How does a binder grip a surface that mixes oily side chains with charged and polar ones? Covering the oily parts releases water, but burying a charge or an amide costs energy unless it finds a partner. That was the problem posed by a site built from helices, strands and loops on a thioredoxin family protein from Ureaplasma, possibly represented here by a single domain.

The target had this sequence: MLKMLSKEDNLDALLATSQEKPLLLVFSATWCPPCRMLAKEIERLDDEMHGDEYNIVKVDVDQFNSLASQYGVSSIPSSFFIKNKEIVENKVGFMDINTLLVKLNKLK

The binder was a nanobody, which started as: DVQLVESGGGLVQPGGSLRLSCAASESSFRIFAMAWYRQGPGEQRELVAVINVMGSTTYADSVKGRFTISRDNAKNMVYLLMSNLRPEDTAVYYCNRLDGEPWGQGTQVTVSS

The two are predicted to dock like this:
């Protein structure tokens, strides 16, 4: 599943899905060129995986600045790899699809 | 549902120290910023200290240099070390996720000579 976080979403429920399959939480903004590059790689990943193996939640920092602050996000894009409601790894900056797959597959 | 249980409060003399504890019922609190709040008699609840997901801390001006928030994710615990306590620190202290609900019972801290 690939989605952009909205104010109607239950964030706790989305985070709980990390108990079943890896969750990638990505903080980004539309004005951010490396964020747009990362978004293209994430879309390729989602298309190839049929959305069944990973959950990916994107957070627009302009709409969710408090959540970004709570995660200590000072640079975007920032990505958090989550399994069993624990942050296993975080990465600042761009990642290509191969890097994304390596990190996500480690959490299966 | 996560349950948060505060403890460690008590009666202490001015200048004394206490360590408050907050026990979480499950490990999910690791992915949330955690905070201590306090509410004095007849007052509104106020934010005292925050520890974010990555461990960075912030404090209300009234407690800077005297209070230290920390977390132990392995034990699902959040702590507030209070030193150089003053009578105006007298309150019921609560822990929660930042901007979270519902509230627990809290733990009473009374600073009195």
């Amino acid at each position: 599943m690939l989605k952009m976080l909205s104010k109607e979403d239950n964030l706790d429920a989305l985070l709980a899905t990390s108990q079943e399959k890896p969750l990638l939480l990505v903080f980004s903004a539309t004005w951010c060129p490396p964020c747009r590059m990362l978004a293209k790689e994430i879309e390729r990943l989602d298309d190839e995986m049929h959305g069944d193996e990973y959950n990916i939640v994107k957070v627009d920092v302009d709409q969710f600045n408090s959540l970004a602050s709570q995660y200590g996000v000072s640079s975007i894009p920032s990505s958090f790899f989550i399994k069993n409601k624990e942050i296993v790894e975080n990465k600042v900056g761009f990642m290509d699809i191969n890097t994304l797959l390596v990190k996500l597959n480690k959490l299966k | 549902d996560v349950q948060l249980v505060e403890s460690g409060g008590g009666l202490v003399q001015p200048g004394g120290s206490l360590r408050l504890s907050c026990a979480a019922s499950e490990s999910s609190f690791r992915i949330f910023a955690m905070a201590w709040y306090r509410q004095g008699p007849g007052e509104q609840r106020e934010l005292v200290a925050v520890i974010n997901v990555m461990g960075s801390t912030t404090y209300a001006d009234s407690v800077k240099g005297r209070f230290t928030i920390s977390r132990d994710n392995a034990k699902n615990m959040v702590y507030l070390l209070m030193s150089n306590l003053r009578p105006e620190d007298t309150a019921v202290y609560y822990c929660n996720r930042l901007d979270g609900e519902p509230w627990g019972q809290g733990t009473q801290v009374t600073v009195s000579s």

Residues were numbered sequentially along each chain, without an antibody numbering scheme. Every structure and verdict here came from computed predictions of the interface, and no affinity was measured. Each variant was compared with the parent sequence, meaning the best design up to that point.

We began with L98V in the nanobody's CDR3, where leucine rested against the target's Q70. Predicted affinity rose, and V98 entered the parent sequence. Valine touched the same glutamine, so the contacts did not explain the gain, although a shorter, less flexible side chain may have been easier to settle there.

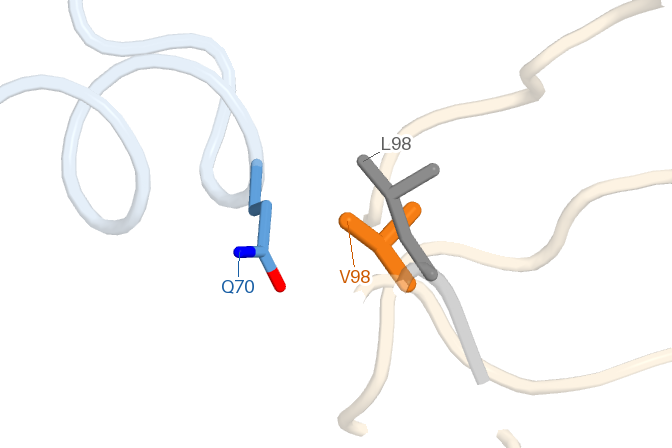
L98V beside the target's Q70, with the old side chain in gray, the new one in orange and the target in blue. Here and below, any dashes link polar atoms that lie close in one sampled model; some don't hold up in repeat predictions, and the text doesn't count them.

I31L changed a CDR1 residue that lay against the target's L15, I82, K85 and I87 and made a backbone hydrogen bond to Y71. This variant was predicted to bind better and became the parent sequence. Leucine kept all those contacts and also reached the target's E86. The two residues are isomers, so moving the branch away from the backbone probably improved the fit in this largely oily patch.

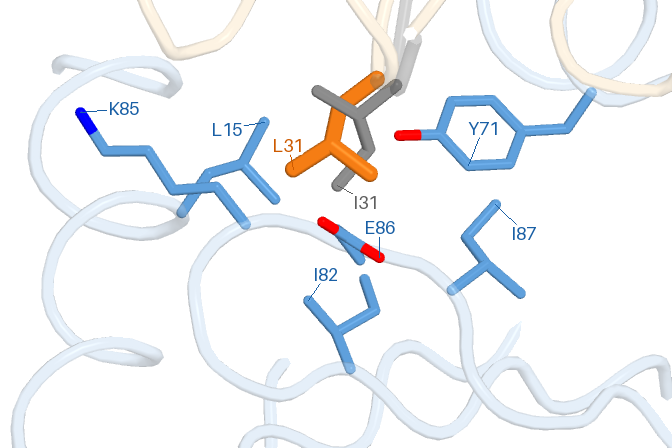
I31L among the target's L15, Y71, I82, K85, E86 and I87.

L31F put an aromatic ring in place of that leucine, amid the same target residues. It was predicted to bind far more weakly. Phenylalanine kept most of the contacts but missed the target's E86, and the nanobody's neighboring F32 lost touch with the target's L15. The ring was probably too bulky for a space that suited leucine.

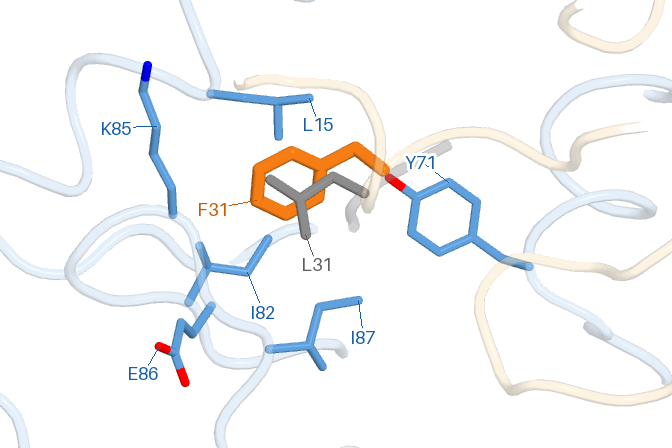
L31F with target residues L15, Y71, I82, K85, E86 and I87.

In CDR2, M54Y replaced a methionine that only grazed the target's Y71, F80, I87 and N90. By the model, the variant was much less likely to bind, and it could not be placed reliably on the target. Perhaps a rigid ring could not fit where a flexible chain had.

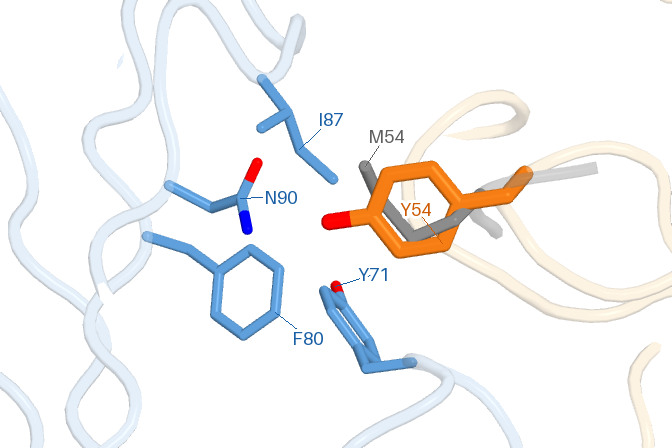
M54Y near the target's Y71, F80, I87 and N90.

S27G removed a CDR1 side chain that brushed the target's K85. The mutation was predicted to be tolerated, with no clear gain, so the parent sequence stood. Glycine was just as loosely in touch with K85, while the nanobody's S28 now met the target's L15. The serine at 27 seemed to contribute little.

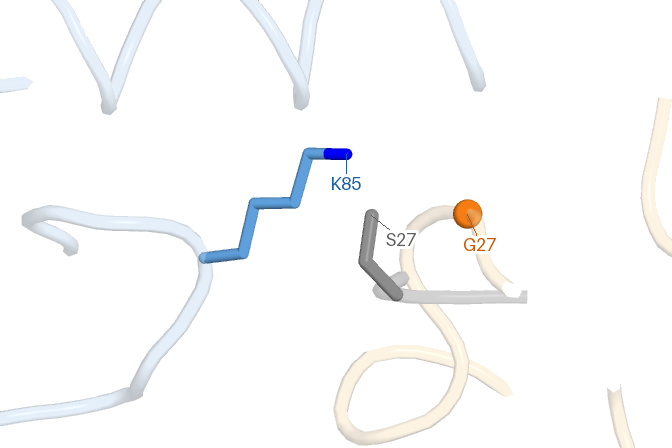
S27G next to the target's K85.

Next door, E26Q neutralized a glutamate that formed a salt bridge with the target's K85. Predicted affinity hardly moved, and E26 stayed. Glutamine made no lasting contact with the target, which suggested that the bridge had been worth little, as is common for ion pairs exposed to water.

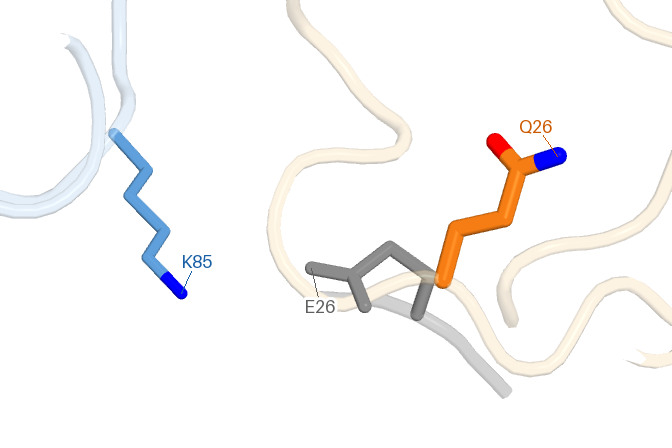
E26Q and the target's K85.

F32K exchanged a CDR1 ring lying on the target's D12 and L15 for a positive charge. The variant was predicted to bind about as well as the parent sequence and was not adopted. Lysine gave up the packing and formed a salt bridge with D12. Either one interaction compensated for the other, or neither mattered much.

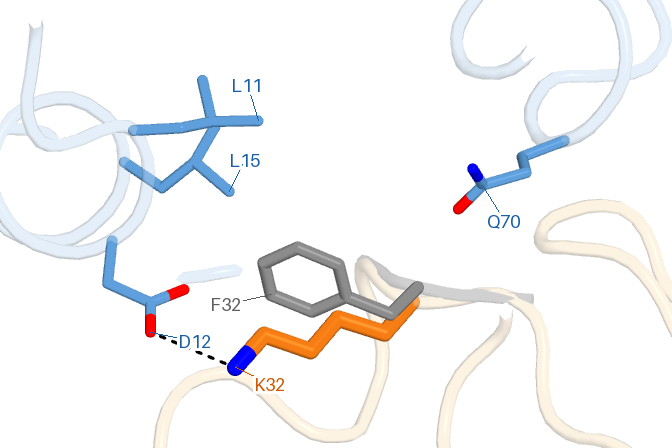
F32K with the target's L11, D12, L15 and Q70.

N52A trimmed a CDR2 asparagine that sat against the target's Q70. This one was predicted to bind worse. Alanine scarcely reached the glutamine, so the asparagine had probably supplied a useful close fit against that polar neighbor.

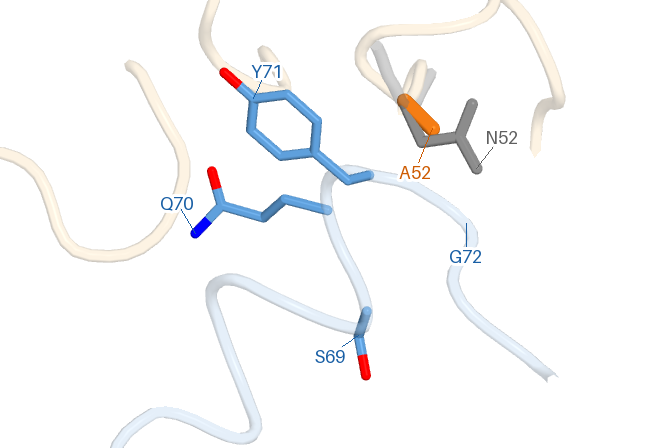
N52A beside target residues S69, Q70, Y71 and G72.

R30Y replaced the CDR1 arginine that formed a salt bridge with the target's E86. Predicted affinity fell sharply, and the model found no dependable binding arrangement. Tyrosine cannot supply a positive charge, so the missing ion pair was a plausible cause.

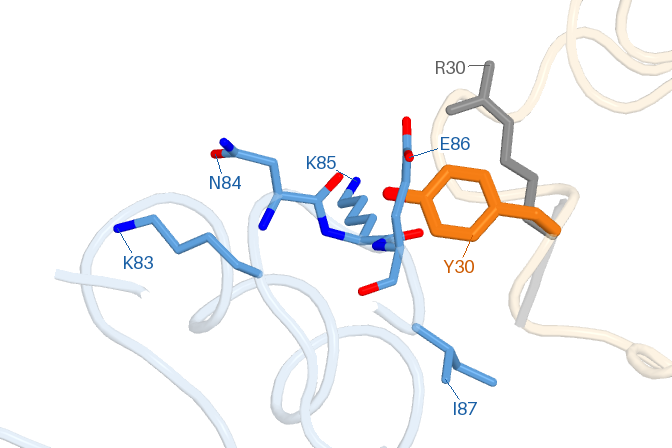
R30Y, with the variant overlaid on the earlier design's pose, near the target's K83, N84, K85, E86 and I87.

S28I enlarged a CDR1 serine that made only glancing contact with the target's K85. The variant was predicted to bind far more tightly and became the parent sequence. Isoleucine lay against the target's D12, L15, A16 and K85, and the nanobody's V53 gained contact with the target's I87. The likely reason was that a hydrophobic side chain now covered helix surface that serine had left largely open.

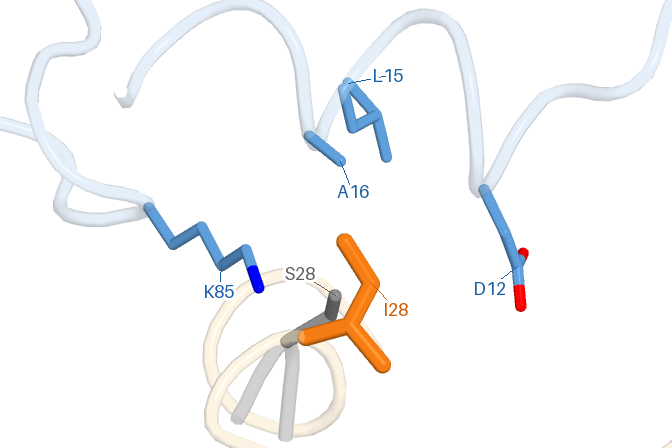
S28I against the target's D12, L15, A16 and K85.

R30Y was then tried with I28 in place, where the arginine both leaned on the target's E86 and paired with its charge. Again the mutation was predicted to be severely damaging. This time tyrosine could be seen resting on E86, without a salt bridge. Contact alone apparently did not substitute for complementary charge.

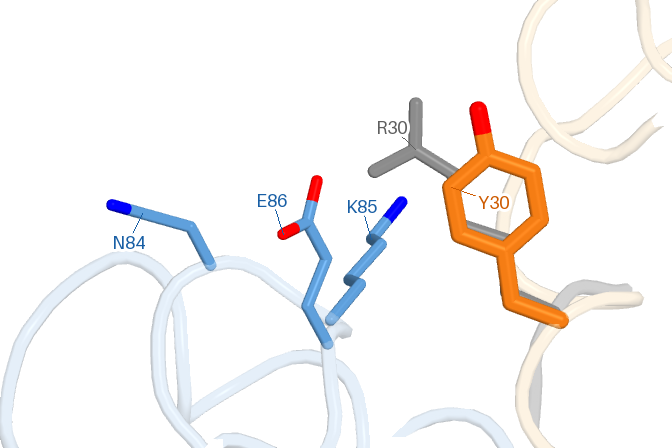
R30Y with the target's N84, K85 and E86.

V53T altered a CDR2 valine that touched the target's Q70, Y71 and I87 and shared a backbone-to-backbone hydrogen bond with Q70. The variant was predicted to bind much worse. Threonine kept that bond and added another to the backbone of Q70, but lost its packing against Q70 and I87. The extra bond probably could not repay the cost of putting a hydroxyl in an oily spot.

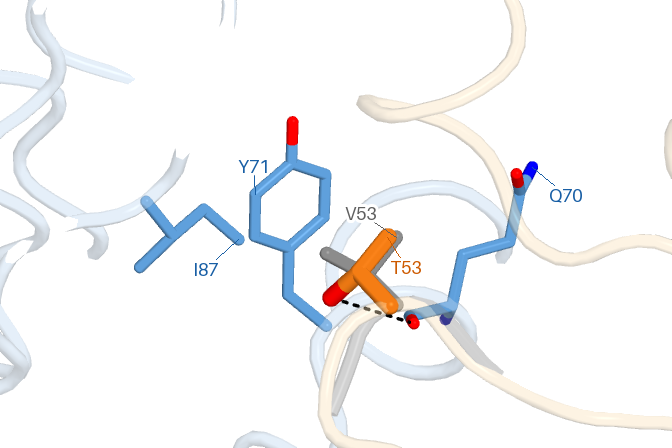
V53T among the target's Q70, Y71 and I87.

N52R put a long, charged side chain where asparagine met the target's Q70. By the model, binding became far less likely. The nanobody docked differently, with R52 forming a salt bridge to the target's E86. Arginine may have been incompatible with the original arrangement, and the new ion pair did not rescue it.

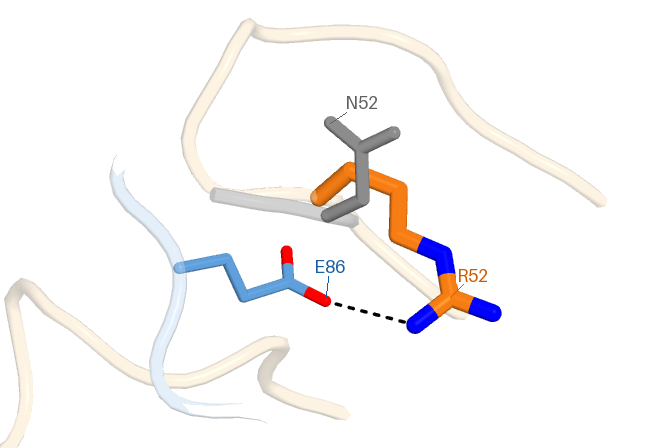
N52R and the target's E86, with the old binder overlaid on the new pose.

L31K placed a charge on the nanobody residue nestled among the target's L15, I82, K85 and I87. Predicted affinity fell steeply, and no trustworthy pose emerged. A lysine there would probably have had to shed water among hydrophobic groups, close to the like charge of K85.

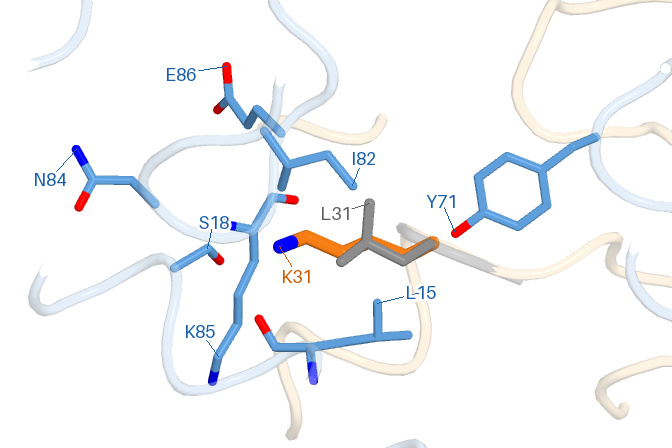
L31K, with the variant overlaid on the earlier design's pose, near the target's L15, S18, Y71, I82, N84, K85 and E86.

F32V shrank the nanobody's ring that by now touched the target's L11, D12 and L15. The change was predicted to be essentially neutral, and F32 was retained. Valine held no steady contact, and the nanobody's A33 lost a backbone hydrogen bond to the target's Q70. Together with F32K, this suggested that the ring was dispensable despite its contacts.

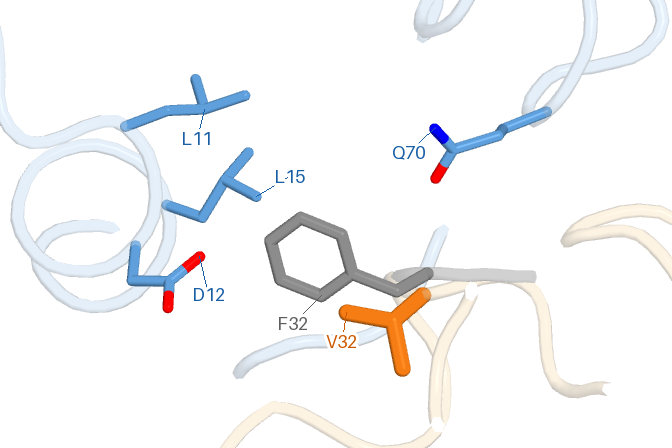
F32V near the target's L11, D12, L15 and Q70.

A33L enlarged that CDR1 alanine, which both packed against the target's Q70 and hydrogen-bonded to it through the backbone. The variant was predicted to bind far more weakly. The model gave no convincing complex, perhaps because leucine left no room for so close an approach.

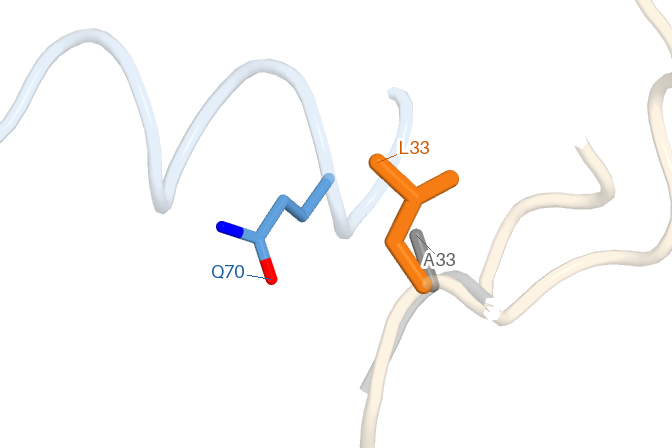
A33L beside the target's Q70.

S27D offered a negative charge where the nanobody's serine skimmed the target's K85. It was predicted to be tolerated but not advantageous, so it was not carried forward. Aspartate did pack against K85 and form a salt bridge. As at position 26, pairing with this lysine appeared to count for little.

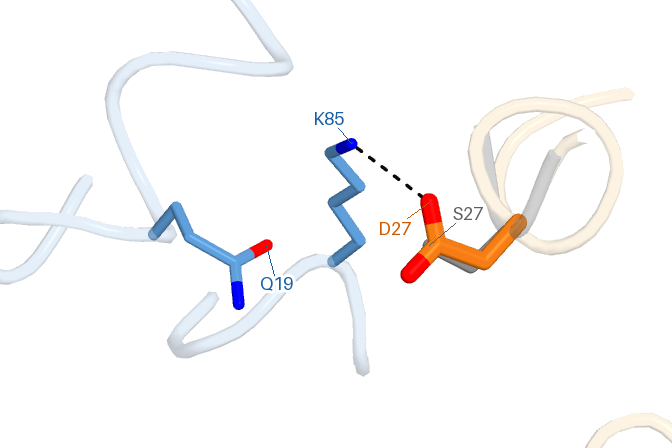
S27D with the target's Q19 and K85.

V53I added one carbon to the nanobody's valine against the target's Q70, Y71 and I87. Predicted affinity fell a long way. Isoleucine preserved the backbone bond and the contacts with Y71 and I87, but no longer packed against Q70, and the nanobody's M54 came off the target's F80. Taken with V53T, the result implied that both valine's size and its nonpolar character mattered.

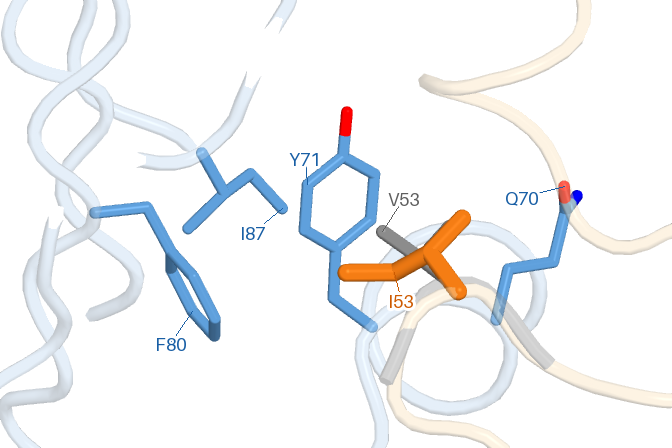
V53I among the target's Q70, Y71, F80 and I87.

N52I made the nanobody's asparagine beside the target's Q70 hydrophobic. The variant was predicted to bind worse. Isoleucine still touched Q70, but the nanobody's V98 no longer did. Since alanine and arginine had also fared poorly, this position probably suited a compact polar residue.

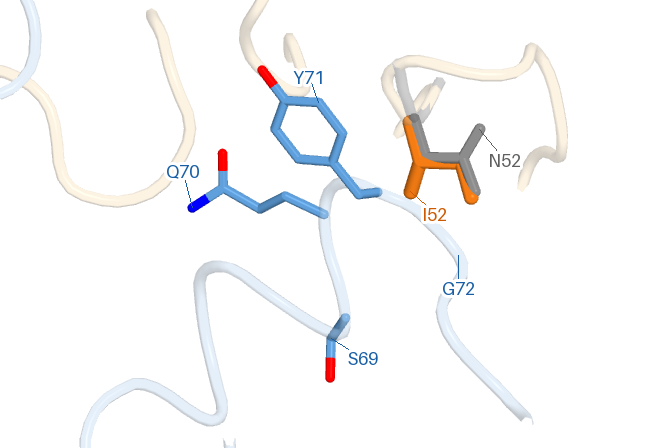
N52I beside the target's S69, Q70, Y71 and G72.

The best design overall carried S28I/I31L/L98V. It was predicted to bind far better than the starting nanobody, with a confidently modelled interface.

Its sequence was: DVQLVESGGGLVQPGGSLRLSCAASESIFRLFAMAWYRQGPGEQRELVAVINVMGSTTYADSVKGRFTISRDNAKNMVYLLMSNLRPEDTAVYYCNRVDGEPWGQGTQVTVSS

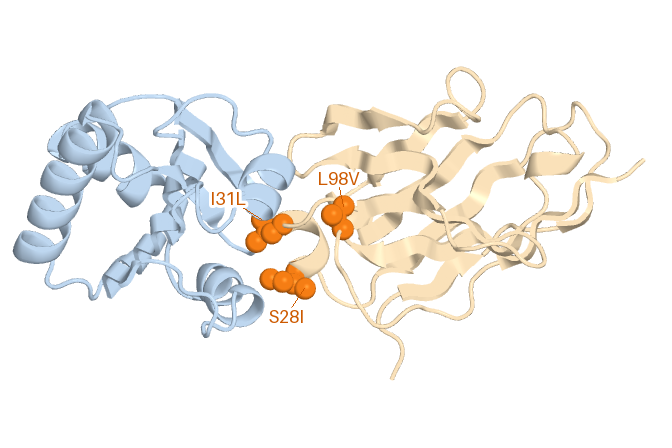
The whole final complex, with the target in pale blue, the nanobody in pale orange and the side chains that differ from the start as orange spheres.

What, then, did this target want? The predictions favored well-fitted aliphatic side chains in CDR1: isoleucine at 28, over the helix bearing the target's L15 and A16, and leucine at 31, against its L15, I82 and I87. They also favored arginine at 30, paired with the target's E86. Around the target's Q70, they preferred compact nanobody residues, namely A33, N52, V53 and V98, with M54 lying nearby on the target's F80. The nanobody's R97 and D99 met the target's D12 and S66 respectively, but went untested.

Positions 26, 27 and 32 of the nanobody accepted the changes tried, and new salt bridges to the target's K85 or D12 brought no predicted gain. The things to avoid, by the model, were aromatic rings at 30, 31 and 54, positive charge at 31, added bulk at 33, any of the tested replacements for N52, and either a hydroxyl or an extra carbon at 53.